Client: The target is a response regulator transcription factor from Vibrio cholerae.

Target sequence: MKIMIVEDDRIQATSLKLKLRQLGLDDVILAENGFAALELCNKVGIDLMFCDIRMRQFDGISFFTKIT

Starting nanobody: DVQLVESGGGLVQPGGSLRLSCAASGRDFSVYTMGWFRQAPGKEREFVVAINFRDRTADAVSLEGRFTISRDNAKNTVYLQINSLRPEDTAVYYCASDEYVRDSAYLRPEYVDYWGQGTLVTVSS

The two are predicted to dock like this:
Amino acid sequence: MKIMIVEDDRIQATSLKLKLRQLGLDDVILAENGFAALELCNKVGIDLMFCDIRMRQFDGISFFTKIT
Amino acid sequence: DVQLVESGGGLVQPGGSLRLSCAASGRDFSVYTMGWFRQAPGKEREFVVAINFRDRTADAVSLEGRFTISRDNAKNTVYLQINSLRPEDTAVYYCASDEYVRDSAYLRPEYVDYWGQGTLVTVSS
Repeated sequence: MKIMIVEDDRIQATSLKLKLRQLGLDDVILAENGFAALELCNKVGIDLMFCDIRMRQFDGISFFTKIT
Repeated sequence: DVQLVESGGGLVQPGGSLRLSCAASGRDFSVYTMGWFRQAPGKEREFVVAINFRDRTADAVSLEGRFTISRDNAKNTVYLQINSLRPEDTAVYYCASDEYVRDSAYLRPEYVDYWGQGTLVTVSS
């Protein structure tokens, strides 16, 4: 399973990658923004994408569904 | 499982040229920012040049364009071409990767995810 994290805060992106690795999910790509993420989706297969790791943030409008 | 292995270092005379290679294994590095740092004896590791997933490059201005990076994604390999070598270029050269994909090619040592073991370049004085 290849996971992408789209997050403009490197510290938060790295923190989520570490947490996923602790759960046995260690095939993770980090992208700084949506344009980088879209270009990566054209180059590699992504099964699941996280955008805005602060899921409890009520202003977080963009969530990406699983991409195969 | 991830490895970066540098090669091509050696003893060269001032004004010469040298091409270093970094063979990457354990994953496909074509989508990551790859770069080169160097460390002279008694000094901190310093940024030399890098290339991002779009093949945009950034180099240290102090090096006056003498250092050029390229990559061969089919071989999962990154190259450093060093021209007009000077004695102050004597250092261990490290291949580096940053798995945080972004528009800028500039690298910081504290954000590098994987380092190679280094290859020594000695420029005789």

Consultant: All structures and binding outcomes here are computed, not measured.

Client: Numbering each chain sequentially, the first candidate gives the nanobody tryptophan in place of Tyr100 and leucine in place of Val101. What happens?

Consultant: Computed binding goes down sharply. In the starting CDR3, Tyr100 hydrogen-bonds to the backbone of target Glu7 and Asp8 and rests against Arg10, Ala13, Leu30 and Glu32. Val101 pairs its backbone with target Leu30 and Glu32 and touches Leu40. The mutant has no reliable placement. Larger side chains may fit poorly, but neither mutation can be blamed individually.

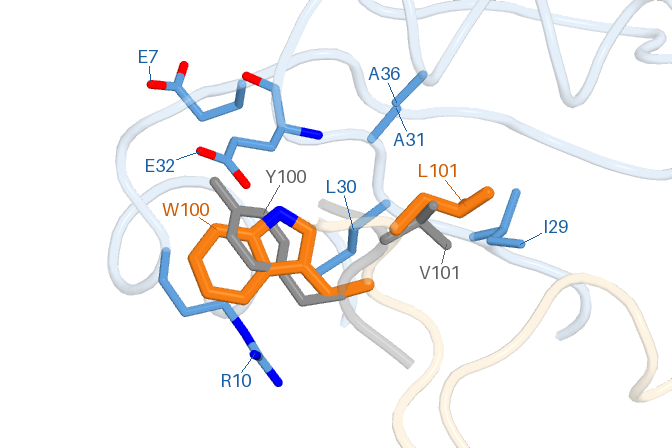
Tryptophan and leucine in place of Tyr100 and Val101 near target Glu7, Arg10 and Leu30, with old side chains gray, new ones orange and target residues blue. Each close-up shows one of several predicted models, with close polar atoms joined by dashes; only those that persist from model to model count as bonds in the text.

Client: What about tyrosine in place of Val101?

Consultant: It scores far below the starting design, and no dependable complex emerges. Valine's short, branched side chain suits an extended backbone, so a big ring may crowd the area around target Leu40 and upset the backbone pairing.

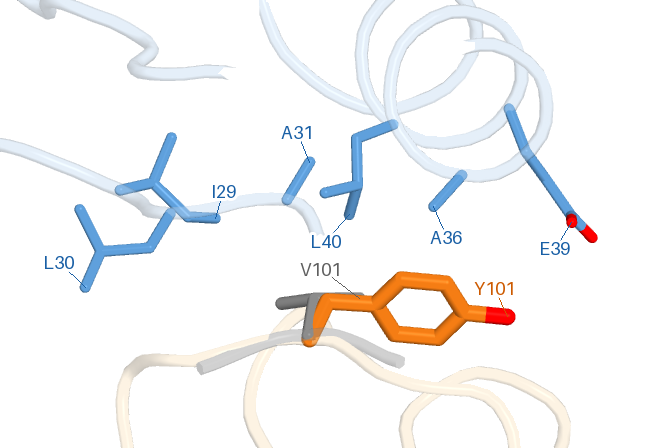
Tyrosine in place of Val101, with target Leu30, Ala36 and Leu40.

Client: And methionine in place of Val101?

Consultant: That ranks worse than the start, though by less than tyrosine. Its position on the target is uncertain. Methionine is hydrophobic like valine but longer and unbranched, which suggests that shape matters beside target Leu40.

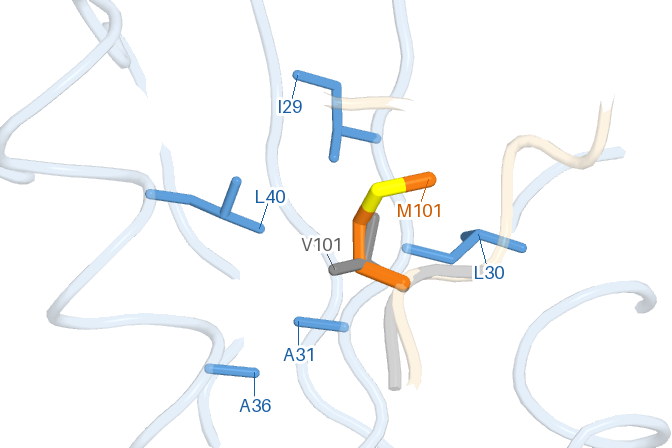
Methionine in place of Val101, with target Ile29, Leu30 and Leu40.

Client: How do isoleucine in place of Phe53 and glutamate in place of Arg102 fare?

Consultant: The pair is predicted to be severely damaging. Phe53, in CDR2, originally covers Ala36, Glu39 and Leu40 on a target helix. Arg102, in CDR3, lies against target Glu32, close to the similarly charged Arg10. Glutamate might trade repulsion from Arg10 for repulsion from Glu32, while isoleucine offers less surface, but no trustworthy structure supports either explanation.

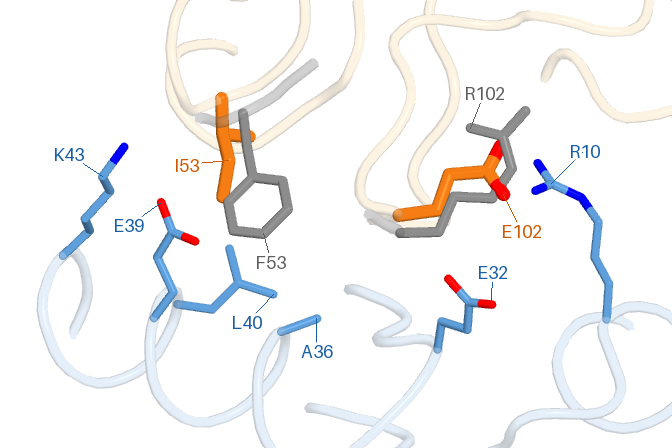
Isoleucine and glutamate in place of Phe53 and Arg102, with target Arg10, Glu32 and Leu40.

Client: Suppose it is asparagine in place of Phe53 and aspartate in place of Arg102?

Consultant: This also ranks far worse, so the start remains the current lead. The nanobody again lacks a convincing placement. Losing the ring on the helix or putting an acid beside target Glu32 could each be responsible.

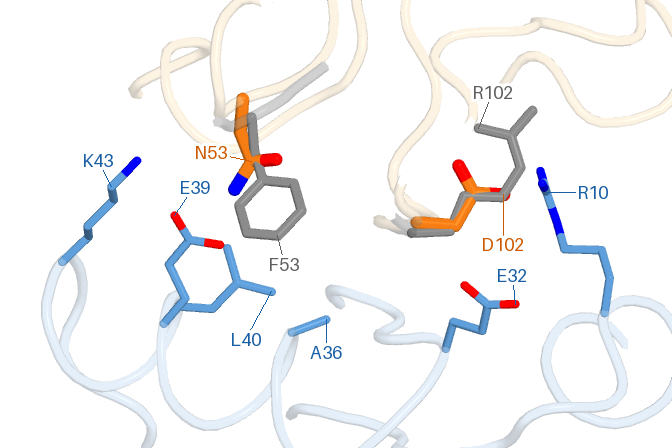
Asparagine and aspartate in place of Phe53 and Arg102, with target Glu32, Ala36 and Leu40.

Client: What does methionine in place of Asp103 do?

Consultant: Computed binding goes up, and this becomes the current lead. Asp103, in CDR3, hydrogen-bonds to target Asn33 but sits near the negative Glu32. Methionine instead lies along Phe35, Ala36 and Glu39 of the target helix. Less repulsion and more nonpolar contact probably outweigh the lost bond. Elsewhere, binder Phe53 adds packing against target Lys43, while target Arg10 gains a backbone hydrogen bond with binder Tyr111 and a salt bridge with binder Asp113.

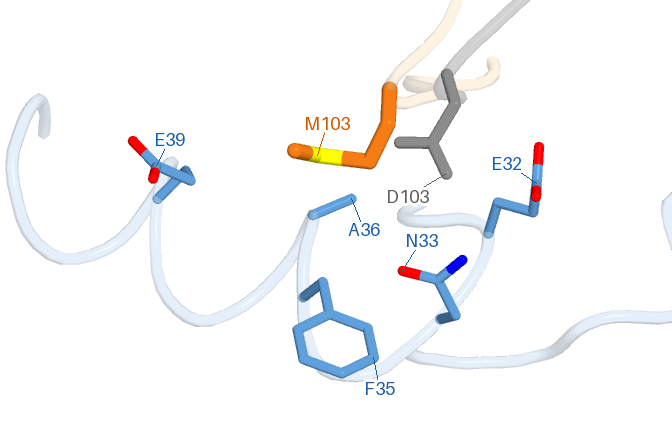
Methionine in place of Asp103, with target Glu32, Asn33, Phe35, Ala36 and Glu39.

Client: Keeping Met103, what about lysine in place of the binder's Tyr32?

Consultant: It scores below the current lead. This CDR1 tyrosine only grazes target Val28, and lysine brushes Val28 and Ile29. Binder Met103 even gains a backbone hydrogen bond to target Glu32, so the contacts do not explain the decline.

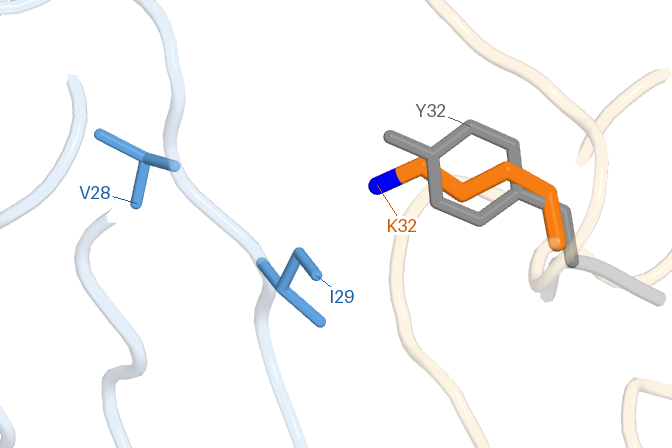
Lysine in place of Tyr32, with target Val28 and Ile29.

Client: And glutamate in place of Tyr32, with histidine in place of Phe53?

Consultant: Together they are predicted to be strongly deleterious, leaving no credible binding arrangement. Tyr32 makes little contact, whereas Phe53 spans target Ala36, Glu39, Leu40 and Lys43. The more polar histidine may suit that surface poorly, but position 32 is sensitive too, so the cause is unresolved.

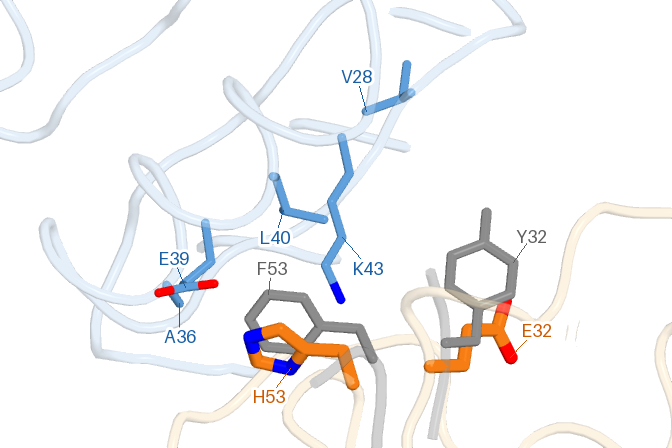
Glutamate and histidine in place of Tyr32 and Phe53, with target Val28, Leu40 and Lys43.

Client: How does tyrosine in place of Val101 behave with Met103 present?

Consultant: It ranks far worse than the current lead, with no reliable docking. Methionine's added contacts apparently cannot offset a bulky residue where the binder's backbone meets target Leu30 and Glu32.

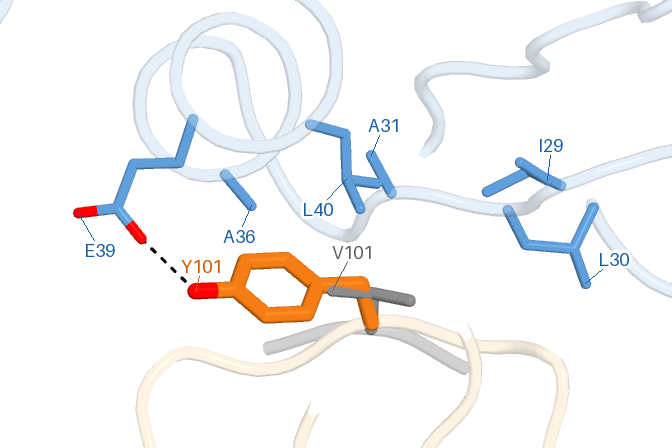
Tyrosine in place of Val101, beside target Leu30, Ala31 and Leu40.

Client: What follows from glutamate in place of Asp98?

Consultant: The mutation is predicted to be beneficial and joins Met103 in the current lead. This CDR3 position keeps its salt bridge with target Arg10 and now also nestles against it. The extra methylene plausibly lets the same charge reach its partner more comfortably.

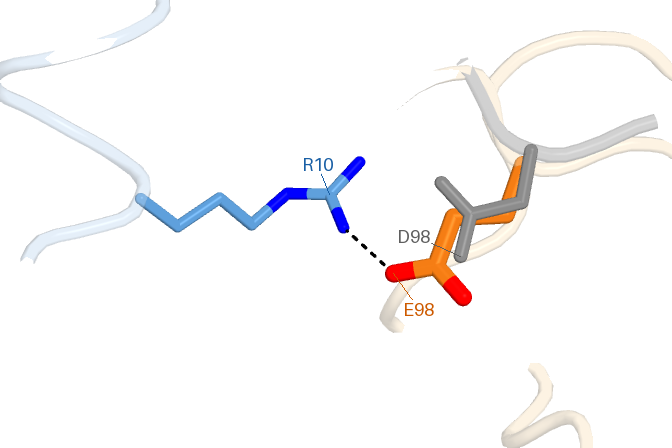
Glutamate in place of Asp98, with target Arg10.

Client: Next is glycine in place of Tyr100, with serine in place of Asp113.

Consultant: Computed binding goes down steeply, and the complex cannot be modelled with confidence. Glycine removes the side chain that reaches target Glu7 and Asp8, and it may loosen the loop. Serine removes a charge that pairs with target Arg10. Either loss could contribute.

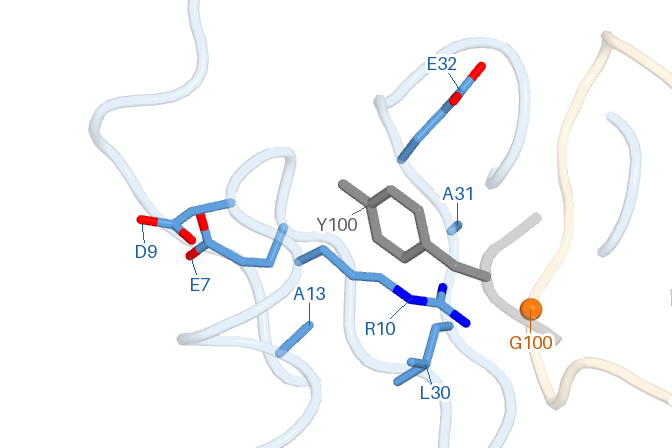
Glycine in place of Tyr100, with target Glu7, Arg10, Ala13 and Leu30.

Client: What about just asparagine in place of Tyr100?

Consultant: That scores far below the current lead and yields no dependable structure. Asparagine can form hydrogen bonds, but it is probably too short to reach the backbone of target Glu7 and Asp8 or fill the ring's space beside Ala13 and Leu30.

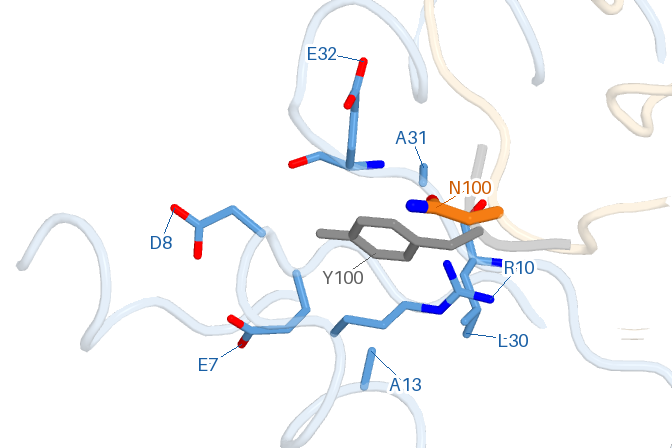
Asparagine in place of Tyr100, with target Glu7, Asp8, Ala13 and Leu30.

Client: And tyrosine in place of Val101, now alongside Glu98 and Met103?

Consultant: Once more it is predicted to be highly damaging, with an uncertain placement. In the current lead, valine touches both target Leu30 and Leu40. The same outcome across these backgrounds points to a local shortage of room.

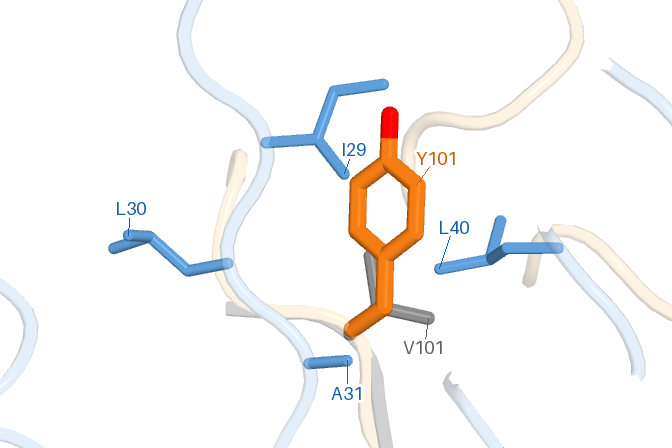
Tyrosine in place of Val101, near target Ile29, Leu30 and Leu40.

Client: How does phenylalanine in place of Tyr111 compare?

Consultant: It is predicted to be neutral, and the current lead stays. Either ring at this CDR3 position leans on target Arg10. The backbone hydrogen bond with Arg10 disappears, but neither that bond nor the hydroxyl seems to matter much.

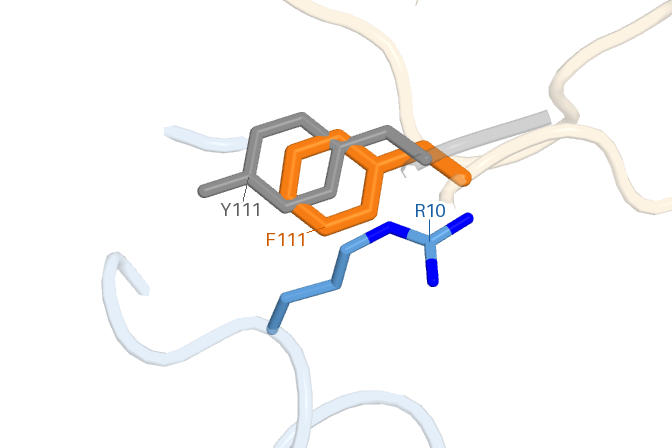
Phenylalanine in place of Tyr111, with target Arg10.

Client: What happens with arginine in place of Tyr100?

Consultant: The candidate ranks worse. Arginine preserves the hydrogen bonds to the backbone of target Glu7 and Asp8, perhaps explaining why it suffers less than asparagine. However, it loses target Ala13 and brings positive charge near Arg10. Packing also lapses between binder Phe53 and target Ala36, and between binder Glu98 and target Arg10.

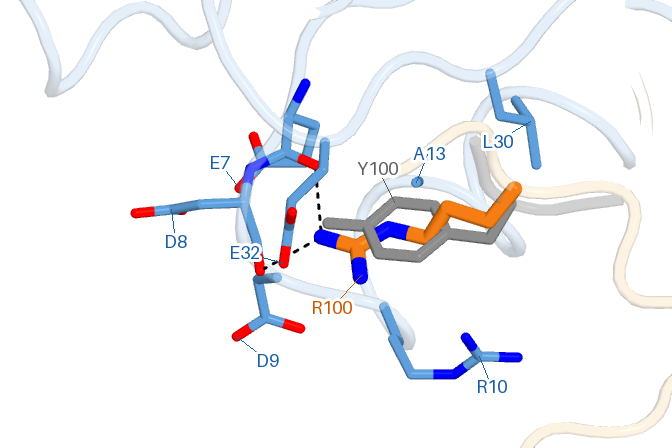
Arginine in place of Tyr100, with target Glu7, Asp8, Arg10 and Ala13.

Client: And asparagine in place of Arg54?

Consultant: This is predicted to be tolerated, ranking about level, and is not carried forward. Arg54, in CDR2, forms a salt bridge with target Glu39, while asparagine only skims Glu39 and Lys43. The bridge seems to add little, as can happen when water competes for the charges.

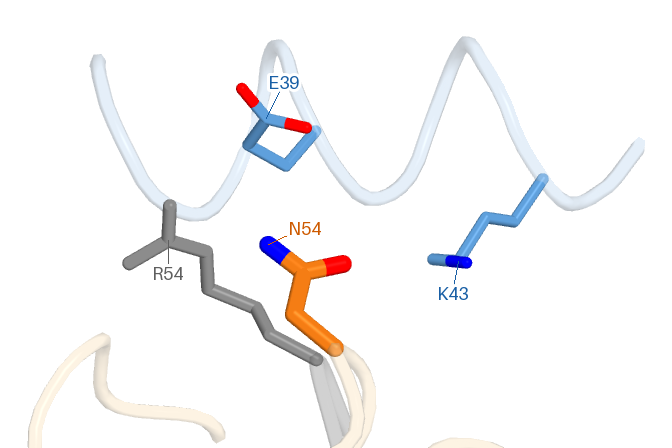
Asparagine in place of Arg54, with target Glu39 and Lys43.

Client: What about isoleucine in place of Val31, with lysine in place of Tyr32?

Consultant: The pair scores above the current lead, and both mutations are kept. In CDR1, Val31 touches target Leu40, and the larger isoleucine reaches Ile29 as well. Neither residue at binder position 32 holds a steady contact. Binder Arg27 gains a hydrogen bond to the backbone of target Asp26, plus packing and a salt bridge with target Asp27. Meanwhile, target Arg10 loses its hydrogen bond with binder Tyr111 and its bridge with binder Asp113. Fuller hydrophobic contact is a plausible reason for the gain, since lysine alone ranks worse in an earlier background, but no candidate isolates isoleucine.

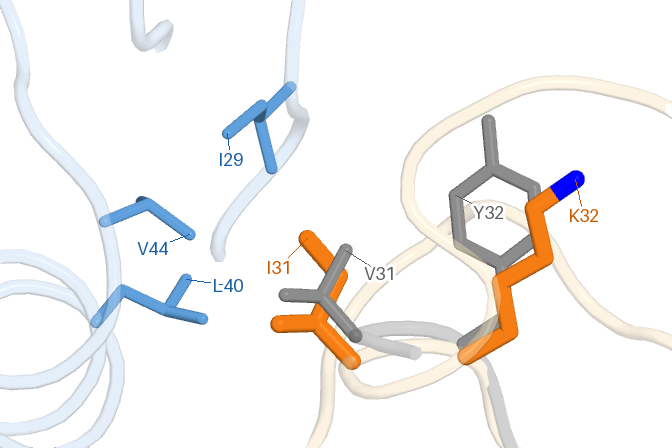
Isoleucine and lysine in place of Val31 and Tyr32, with target Ile29, Leu40 and Val44.

Client: How do phenylalanine in place of Tyr100 and phenylalanine in place of Tyr111 fare together?

Consultant: Computed binding goes down a long way. Both rings still contact the target, but Phe100 has no hydroxyl to bond with the backbone of target Glu7 and Asp8. Binder Arg27 also loses its hold on target Asp26 and Asp27. Because Phe111 alone is neutral in an earlier background, the missing hydroxyl at position 100 is the likelier cause.

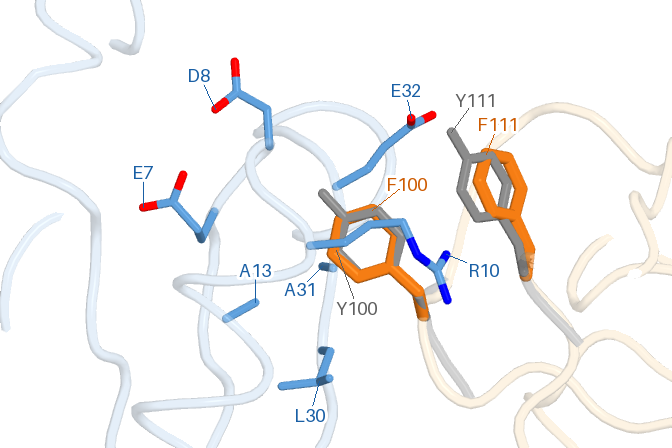
Phenylalanines in place of Tyr100 and Tyr111, with target Glu7, Asp8, Arg10 and Leu30.

Client: Which design is best overall?

Consultant: The one carrying Ile31, Lys32, Glu98 and Met103. It ranks far better than the start, and its interface is predicted with moderate confidence.

Final sequence: DVQLVESGGGLVQPGGSLRLSCAASGRDFSIKTMGWFRQAPGKEREFVVAINFRDRTADAVSLEGRFTISRDNAKNTVYLQINSLRPEDTAVYYCASEEYVRMSAYLRPEYVDYWGQGTLVTVSS

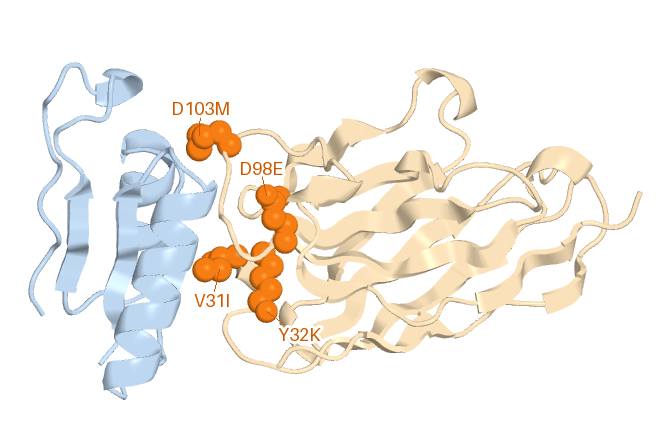
The whole final complex, with the target pale blue, the binder pale orange and side chains that differ from the start as orange spheres.

Client: So what does this target want from a binder?

Consultant: The predictions favor a CDR3 built around Tyr100 and Val101. Position 100 needs a ring for packing and a hydroxyl that reaches the backbone of target Glu7 and Asp8. Position 101 does best with a compact, branched side chain where the two backbones pair.

Around that core, they favor hydrophobic residues on the target helix: Met103 against Phe35 and Ala36, and probably Phe53 and Ile31 against Leu40, although those two positions change only in paired mutations. Acidic Glu98 and Glu99 meet target Arg10 and Lys17, with glutamate preferred over aspartate at 98, and binder Arg27 complements target Asp26 and Asp27. Binder position 111 accepts either tyrosine or phenylalanine, and 54 tolerates asparagine.

The predictions argue against enlarging Val101, replacing Tyr100, keeping an acid at 103 beside target Glu32, or combining the loss of Phe53 with an acid at 102.